# A nanobody against the helical face of a winged helix-turn-helix regulator

A helix that displays greasy and charged side chains side by side poses a double problem. A binder must cover the nonpolar surface while giving nearby charges either a partner or access to water. Here the helices belong to a winged helix-turn-helix transcriptional regulator from Hyphomicrobiales, possibly one domain of the full protein, and the binder is a nanobody.

Target sequence: MPGRSKATTKLRRAQAEPAAPDDVDEAPPAALDMGPLSGLVGYVLRRAQLSVFDDFIKCFAPLGLRPAQFSALVLIDANPGRSQREIAAALGIQRPNFVAMMDQFERRGLARRLRSDTDRRTHALVLTDDGKRLLGEAETVVAVHEARVTARLGAKGRDALLNLLARL

Starting nanobody: EVQLLESGGGLVQPGGSLRLSCAASGRTLSDLVMAWFRQAPGKERELVSEITFQGYTKYADSVKGRFTISRDNSKNTLYLQMNSLKPEDTAVYYCNAEDVSWTSDDQYWGQGTLVTVSS

Structure prediction before any mutation:
Amino acid sequence: MPGRSKATTKLRRAQAEPAAPDDVDEAPPAALDMGPLSGLVGYVLRRAQLSVFDDFIKCFAPLGLRPAQFSALVLIDANPGRSQREIAAALGIQRPNFVAMMDQFERRGLARRLRSDTDRRTHALVLTDDGKRLLGEAETVVAVHEARVTARLGAKGRDALLNLLARL
Amino acid sequence: EVQLLESGGGLVQPGGSLRLSCAASGRTLSDLVMAWFRQAPGKERELVSEITFQGYTKYADSVKGRFTISRDNSKNTLYLQMNSLKPEDTAVYYCNAEDVSWTSDDQYWGQGTLVTVSS
């Protein structure tokens, strides 16, 4: 169980926050000169990532899945019988966090940790039938999500974007 | 590392209101999915509300219409306005921050603040 917190932080309000603001009738502040920030790949990527993930989270809320959980289900399904260590390493997730994620999957009946016949100290991960069904639903939701967030790019624009990002 | 500090809990009569605050440090809240959870004595911790990067909100059915989650990125602070409180809302309320990605789902928790609703 991670998480301890004692601290104070002072930060200025971000302009990208659309939560129910109290300033319904406000004159916009003078536009800030963003200088070279809009020309920095990392800045633009981070802003795009947040927008794309916001849509993903909204779409996946009815399924009760976060992006990392979706990634884990995909990998377990594609690689049945692999250990928690192997899957966590492939995803870049710290092992205690991945164990907690597996606890949730088992509680929901989506995956199982089976004892290995050759090494009883490790567990082989598999999806249940319910886990495979949920993954199938999630793949449909992902397709709709992908179409929506890339709609203004078009098919060629989407492919070009993916190709360029892979070269970074 | 994200550090979270809740405040604003206390004793209140049924029908009353409280506003919880969660001051965050270590990272900006705009990069995180923020949430409130609660745990009543003898019960499992449950999601009360969450707010995403661009302000999409989700509420547990038991609190819809009574609780409002919000954040102020300039103060790096998450809020929960709780109105029309009921004895069933009595619990320790926890602030939660989640660093969502395709390959990470790190979560950070505050120590909690107690809310007691009783006459």

All structures and outcomes described here come from prediction, and none has been measured. Numbering runs sequentially along each chain, without an antibody numbering scheme.

In the starting model, CDR1 lies by target R46, CDR2 rests along the helix running through target L50 to K58, and CDR3 reaches target F53, F56 and the stretch around R66 and P67. Edits always name binder residues. Each variant is built on the baseline, the best design so far, and compared with it.

## Where CDR1 and CDR2 meet the helix

S30D/F53Y alters a CDR1 serine that grazes target L50 and a CDR2 phenylalanine that lies against target L50, F53, D54 and I57. The prediction is essentially unchanged, so the starting design remains the baseline. In a shifted pose, the new aspartate still only grazes L50. The tyrosine keeps a backbone hydrogen bond to target D54, but its packing narrows to target L50 and F53. Either both edits are neutral or their effects cancel.

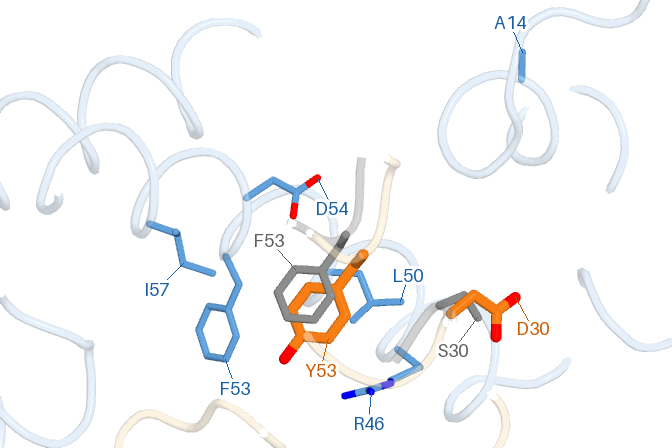
S30D/F53Y near target R46, L50, F53, D54 and I57, with old side chains in gray, new ones in orange and target residues in blue. In every panel, a dashed line is a polar contact in that particular model; a bond that most other predictions lack is treated as absent in the text.

T52R replaces a CDR2 threonine that hydrogen-bonds to target D54 and leans on I57. It is predicted to destabilize the complex severely, and no reliable binding mode emerges. Arginine could in principle pair with aspartate, but it is probably too long for a space that threonine fills at close range.

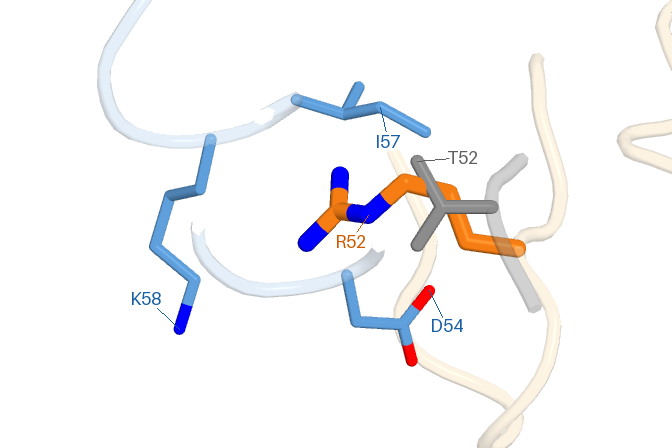
T52R with target D54, I57 and K58.

V33P changes a CDR1 valine in light contact with target I57 and R66. The result is a large predicted loss, with the binder's placement left uncertain. Such faint contacts hardly explain it. Proline removes a backbone NH and restricts the chain, so it may distort the structure supporting the loops.

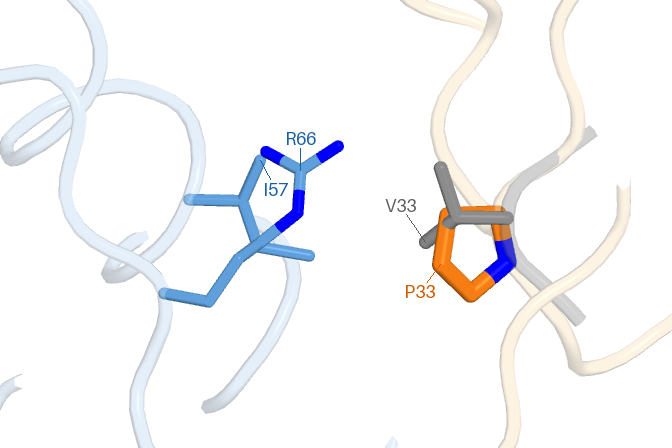
V33P, laid onto the baseline pose, with target I57 and R66.

In Y56D, the residue exchanged is a CDR2 tyrosine resting against target K58. This variant is inferior by the score and yields no dependable pose. Although aspartate offers the lysine an opposite charge, it likely cannot replace a ring lying along the lysine's hydrocarbon stem.

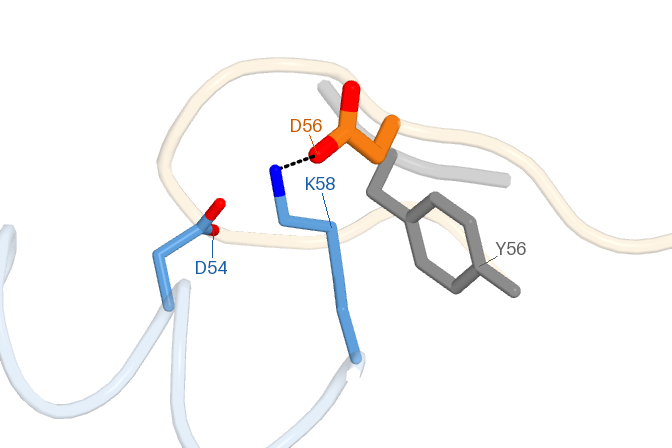
Y56D with target D54 and K58.

## CDR2, CDR3 and the surface around target I57

T52W/Y108R revisits the threonine beside target D54 and I57 and also changes a CDR3 tyrosine with no lasting target contact. The pair comes out far behind in the prediction, without a settled binding mode. Crowding by tryptophan would fit the arginine result at position 52, though Y108R may contribute.

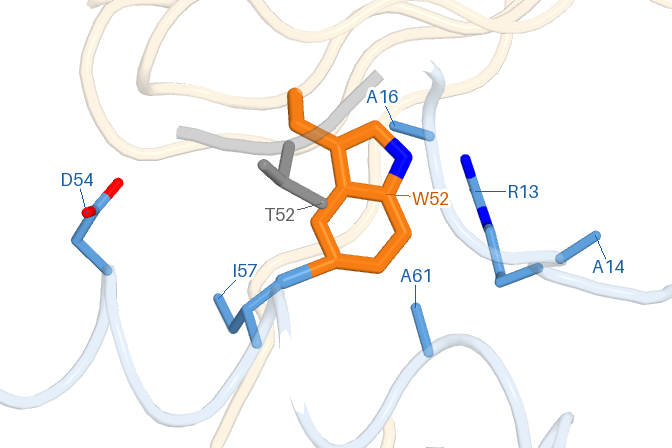
T52W with nearby target residues, including D54, I57 and A61.

Q54D/Y56R replaces the tyrosine on target K58 and a CDR2 glutamine that contacts target D54 and hydrogen-bonds to it through the backbone. Affinity is expected to fall sharply, and the model cannot place the binder with confidence. Each edit would put a charge beside a like one, aspartate by target D54 and arginine by target K58. Repulsion is plausible, but neither edit can be singled out.

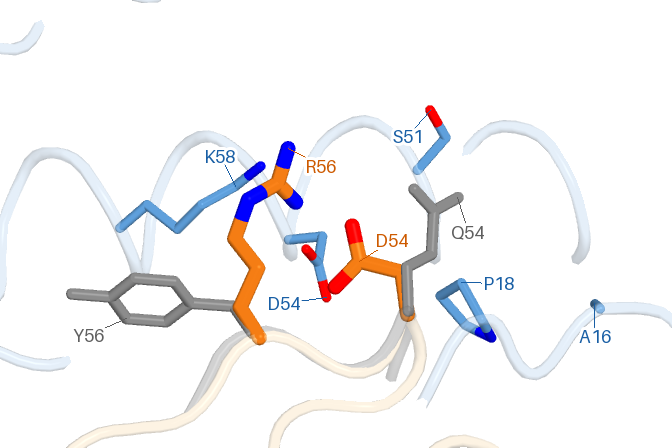
Q54D/Y56R, laid onto the baseline pose, with target residues including S51, D54 and K58.

V100T edits a CDR3 valine nestled among target F53, I57 and P67. A large predicted loss follows, and no trustworthy pose is found. Threonine has nearly the shape of valine, with a hydroxyl in place of a methyl. The likely cost is therefore chemical: a polar group would give up water to sit among nonpolar side chains.

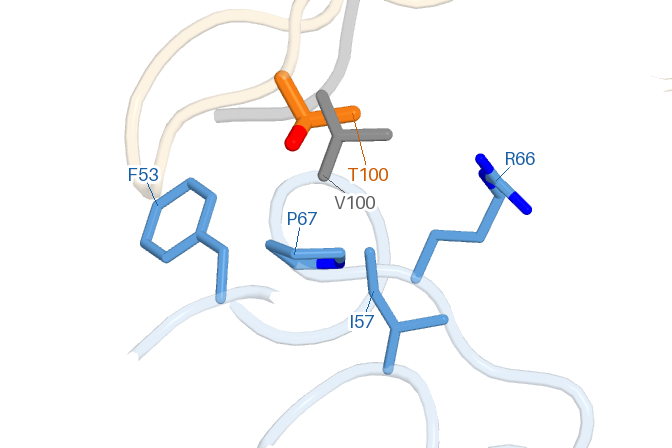
V100T with target F53, I57, R66 and P67.

## CDR2 and the flank at target A61

K58R exchanges a binder lysine in CDR2 that just brushes target A61. The edit is predicted to stabilize the complex, and the variant becomes the baseline. The arginine now rests against A61, although it also sits near the like charge of target R66. As the pose adjusts, binder D31 gains contact with target L50, and binder Q54 with target S51. The benefit may come from this broader reseating as much as from the arginine itself.

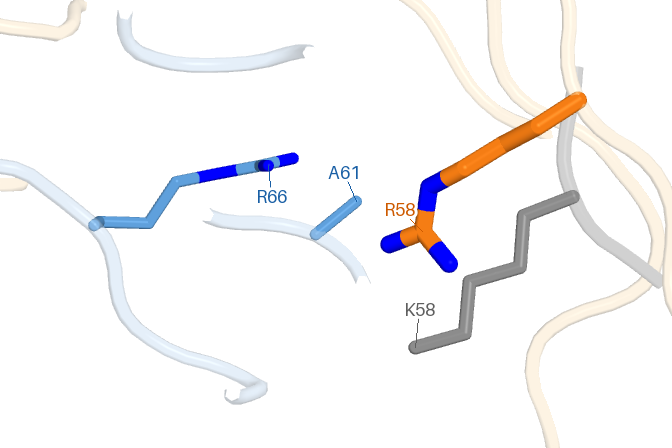
K58R with target A61 and R66.

L29I/Y56W combines an edit to a CDR1 leucine that makes no steady target contact with another change to the tyrosine on target K58. This variant is superior by the score, and both edits are carried forward. In the shifted pose, the isoleucine also stays clear of the target, while the tryptophan spans target K58 and A61. Its broader ring is the likelier source of the gain, but an indirect effect of L29I cannot be excluded.

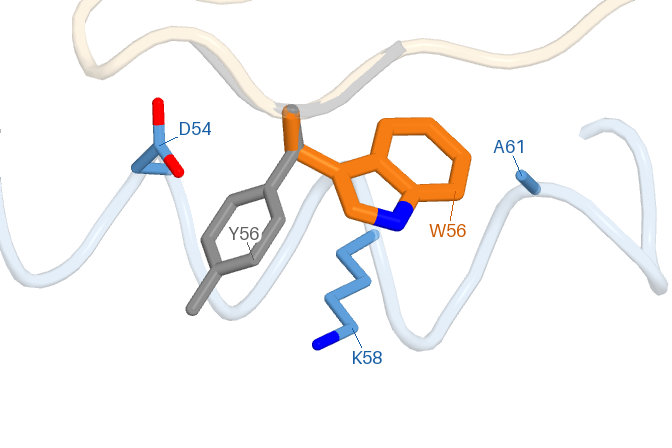
Y56W with target D54, K58 and A61, the previous binder laid onto the new pose.

T52N puts another small polar residue in place of the threonine touching target D54 and I57. It is expected to reduce affinity greatly, and the binding mode becomes uncertain. Asparagine can form hydrogen bonds, but it lacks threonine's methyl and holds its polar atoms farther out. Together with the arginine and tryptophan variants, this suggests that the position needs threonine's particular geometry.

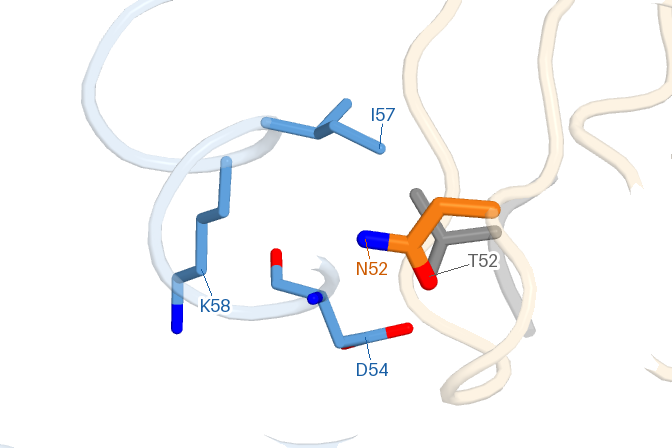
T52N, laid onto the baseline pose, with target D54, I57 and K58.

## The charged rim and the aromatic contacts

D31K/G55H changes a CDR1 aspartate that forms a salt bridge with target R46 and touches L50, along with a CDR2 glycine that skims target D54. The variant comes out behind in the prediction. The pose shifts, the lysine retains only the L50 contact, and the histidine finds no steady partner. Losing the salt bridge is a plausible cause, though replacing glycine could also strain the loop.

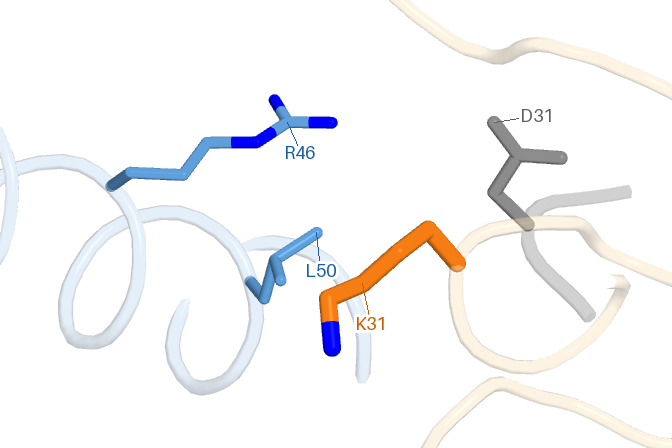
D31K with target R46 and L50.

W56E/W102T replaces two tryptophans, one on target K58 and A61, the other in CDR3 against target F53, F56 and P67. The predicted loss is large, and no convincing pose remains. Both edits trade a broad ring for a smaller polar group, probably leaving nonpolar surface uncovered. Their separate costs are unknown.

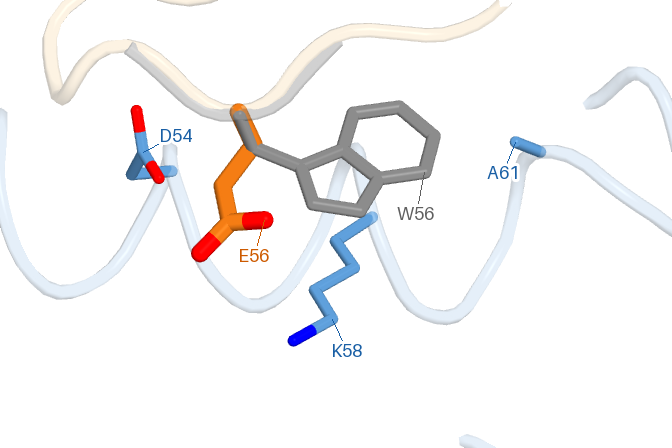
W56E, laid onto the baseline pose, with target D54, K58 and A61.

F53Y now appears alone, changing the binder ring that lies against target L50, F53, D54 and I57. It is expected to enhance affinity and joins the baseline. Despite a shift in pose, the tyrosine keeps these contacts and the backbone hydrogen bond to D54. No new hydrogen bond from its hydroxyl is evident, so the contacts do not explain the gain. The earlier neutral result involved both S30D and a different baseline, and either could account for the difference.

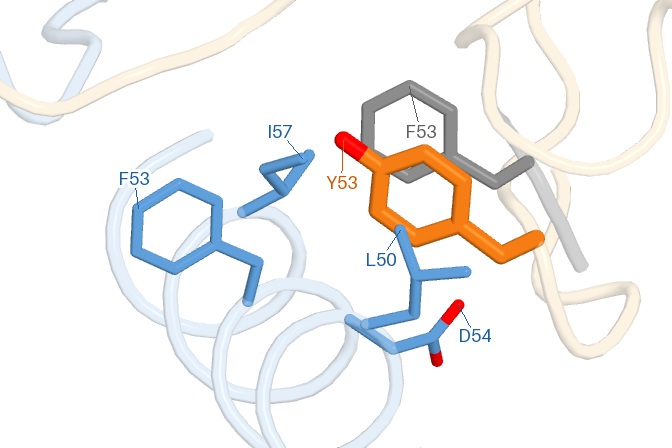
F53Y with target L50, F53, D54 and I57.

Y53P/V100L alters that tyrosine together with the valine among target F53, I57 and P67. The pair is predicted to destabilize the complex greatly. Proline only brushes target D54, without the backbone hydrogen bond, and leucine reaches target F53 and I57 but misses P67. In the shifted pose, binder Q54 also loses a hydrogen bond to target S51, and binder W56 leaves target A61. Removing the ring probably matters a great deal, although leucine may fit poorly too.

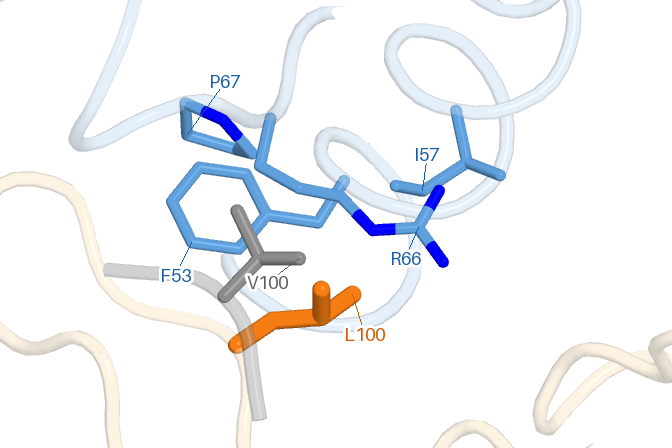
V100L with target F53, I57, R66 and P67.

R27G/D31V edits two CDR1 charges near target R46: an arginine of like charge, and the aspartate that pairs with R46 and touches L50. This variant is inferior by the score and is not kept. Glycine makes no steady contact, valine keeps only L50, and the pose moves so that binder D105 meets target R66. Any relief from repulsion seems not to repay the lost salt bridge, though glycine may also loosen the loop.

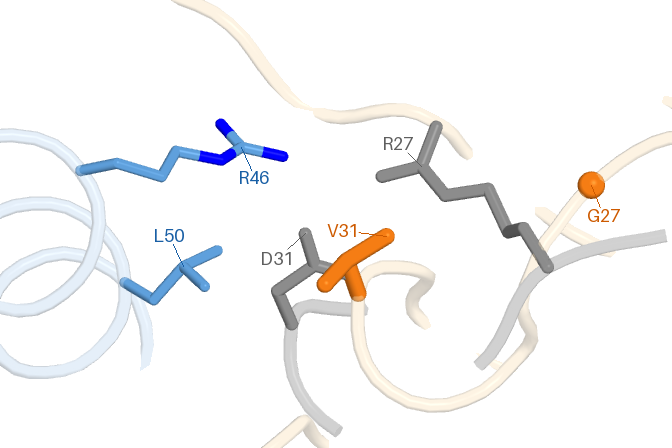
R27G/D31V with target R46 and L50.

## The whole interface

The best design carries L29I/F53Y/Y56W/K58R. It comes out far ahead of the starting nanobody in the prediction, and its modelled interface is moderately confident.

Final nanobody: EVQLLESGGGLVQPGGSLRLSCAASGRTISDLVMAWFRQAPGKERELVSEITYQGWTRYADSVKGRFTISRDNSKNTLYLQMNSLKPEDTAVYYCNAEDVSWTSDDQYWGQGTLVTVSS

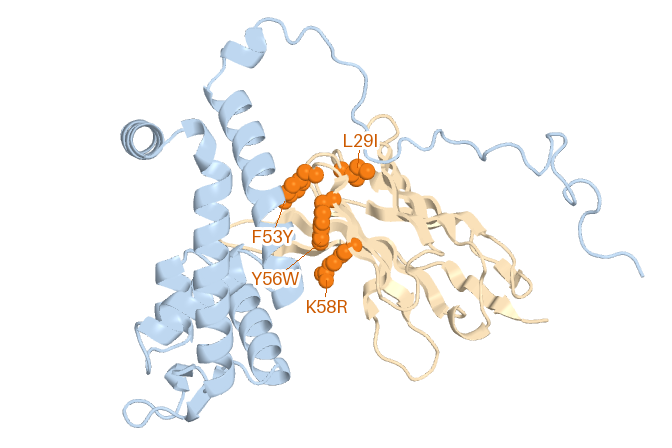
The final complex, with the target in pale blue, the binder in pale orange and side chains that differ from the start as orange spheres.

The predictions favor nonpolar cover for the target surface formed by L50, F53, F56, I57 and P67. The binder supplies it with an aromatic ring at 53, preferably tyrosine in this design, valine at 100 and tryptophan at 102, the last changed only alongside another edit. Threonine at binder position 52 suits the junction of target D54 and I57. Toward target K58 and A61, a large aromatic at binder 56 and arginine at binder 58 are favored.

Around this center, binder D31 pairs with target R46, and both variants that remove it fall behind, though each carries a second edit. Binder E50 and E98 pair with target R66 but remain untested. The predictions argue against larger or differently shaped residues at 52, a polar group at 100, charge in place of the ring at 56, and proline at 33 or, probably, 53.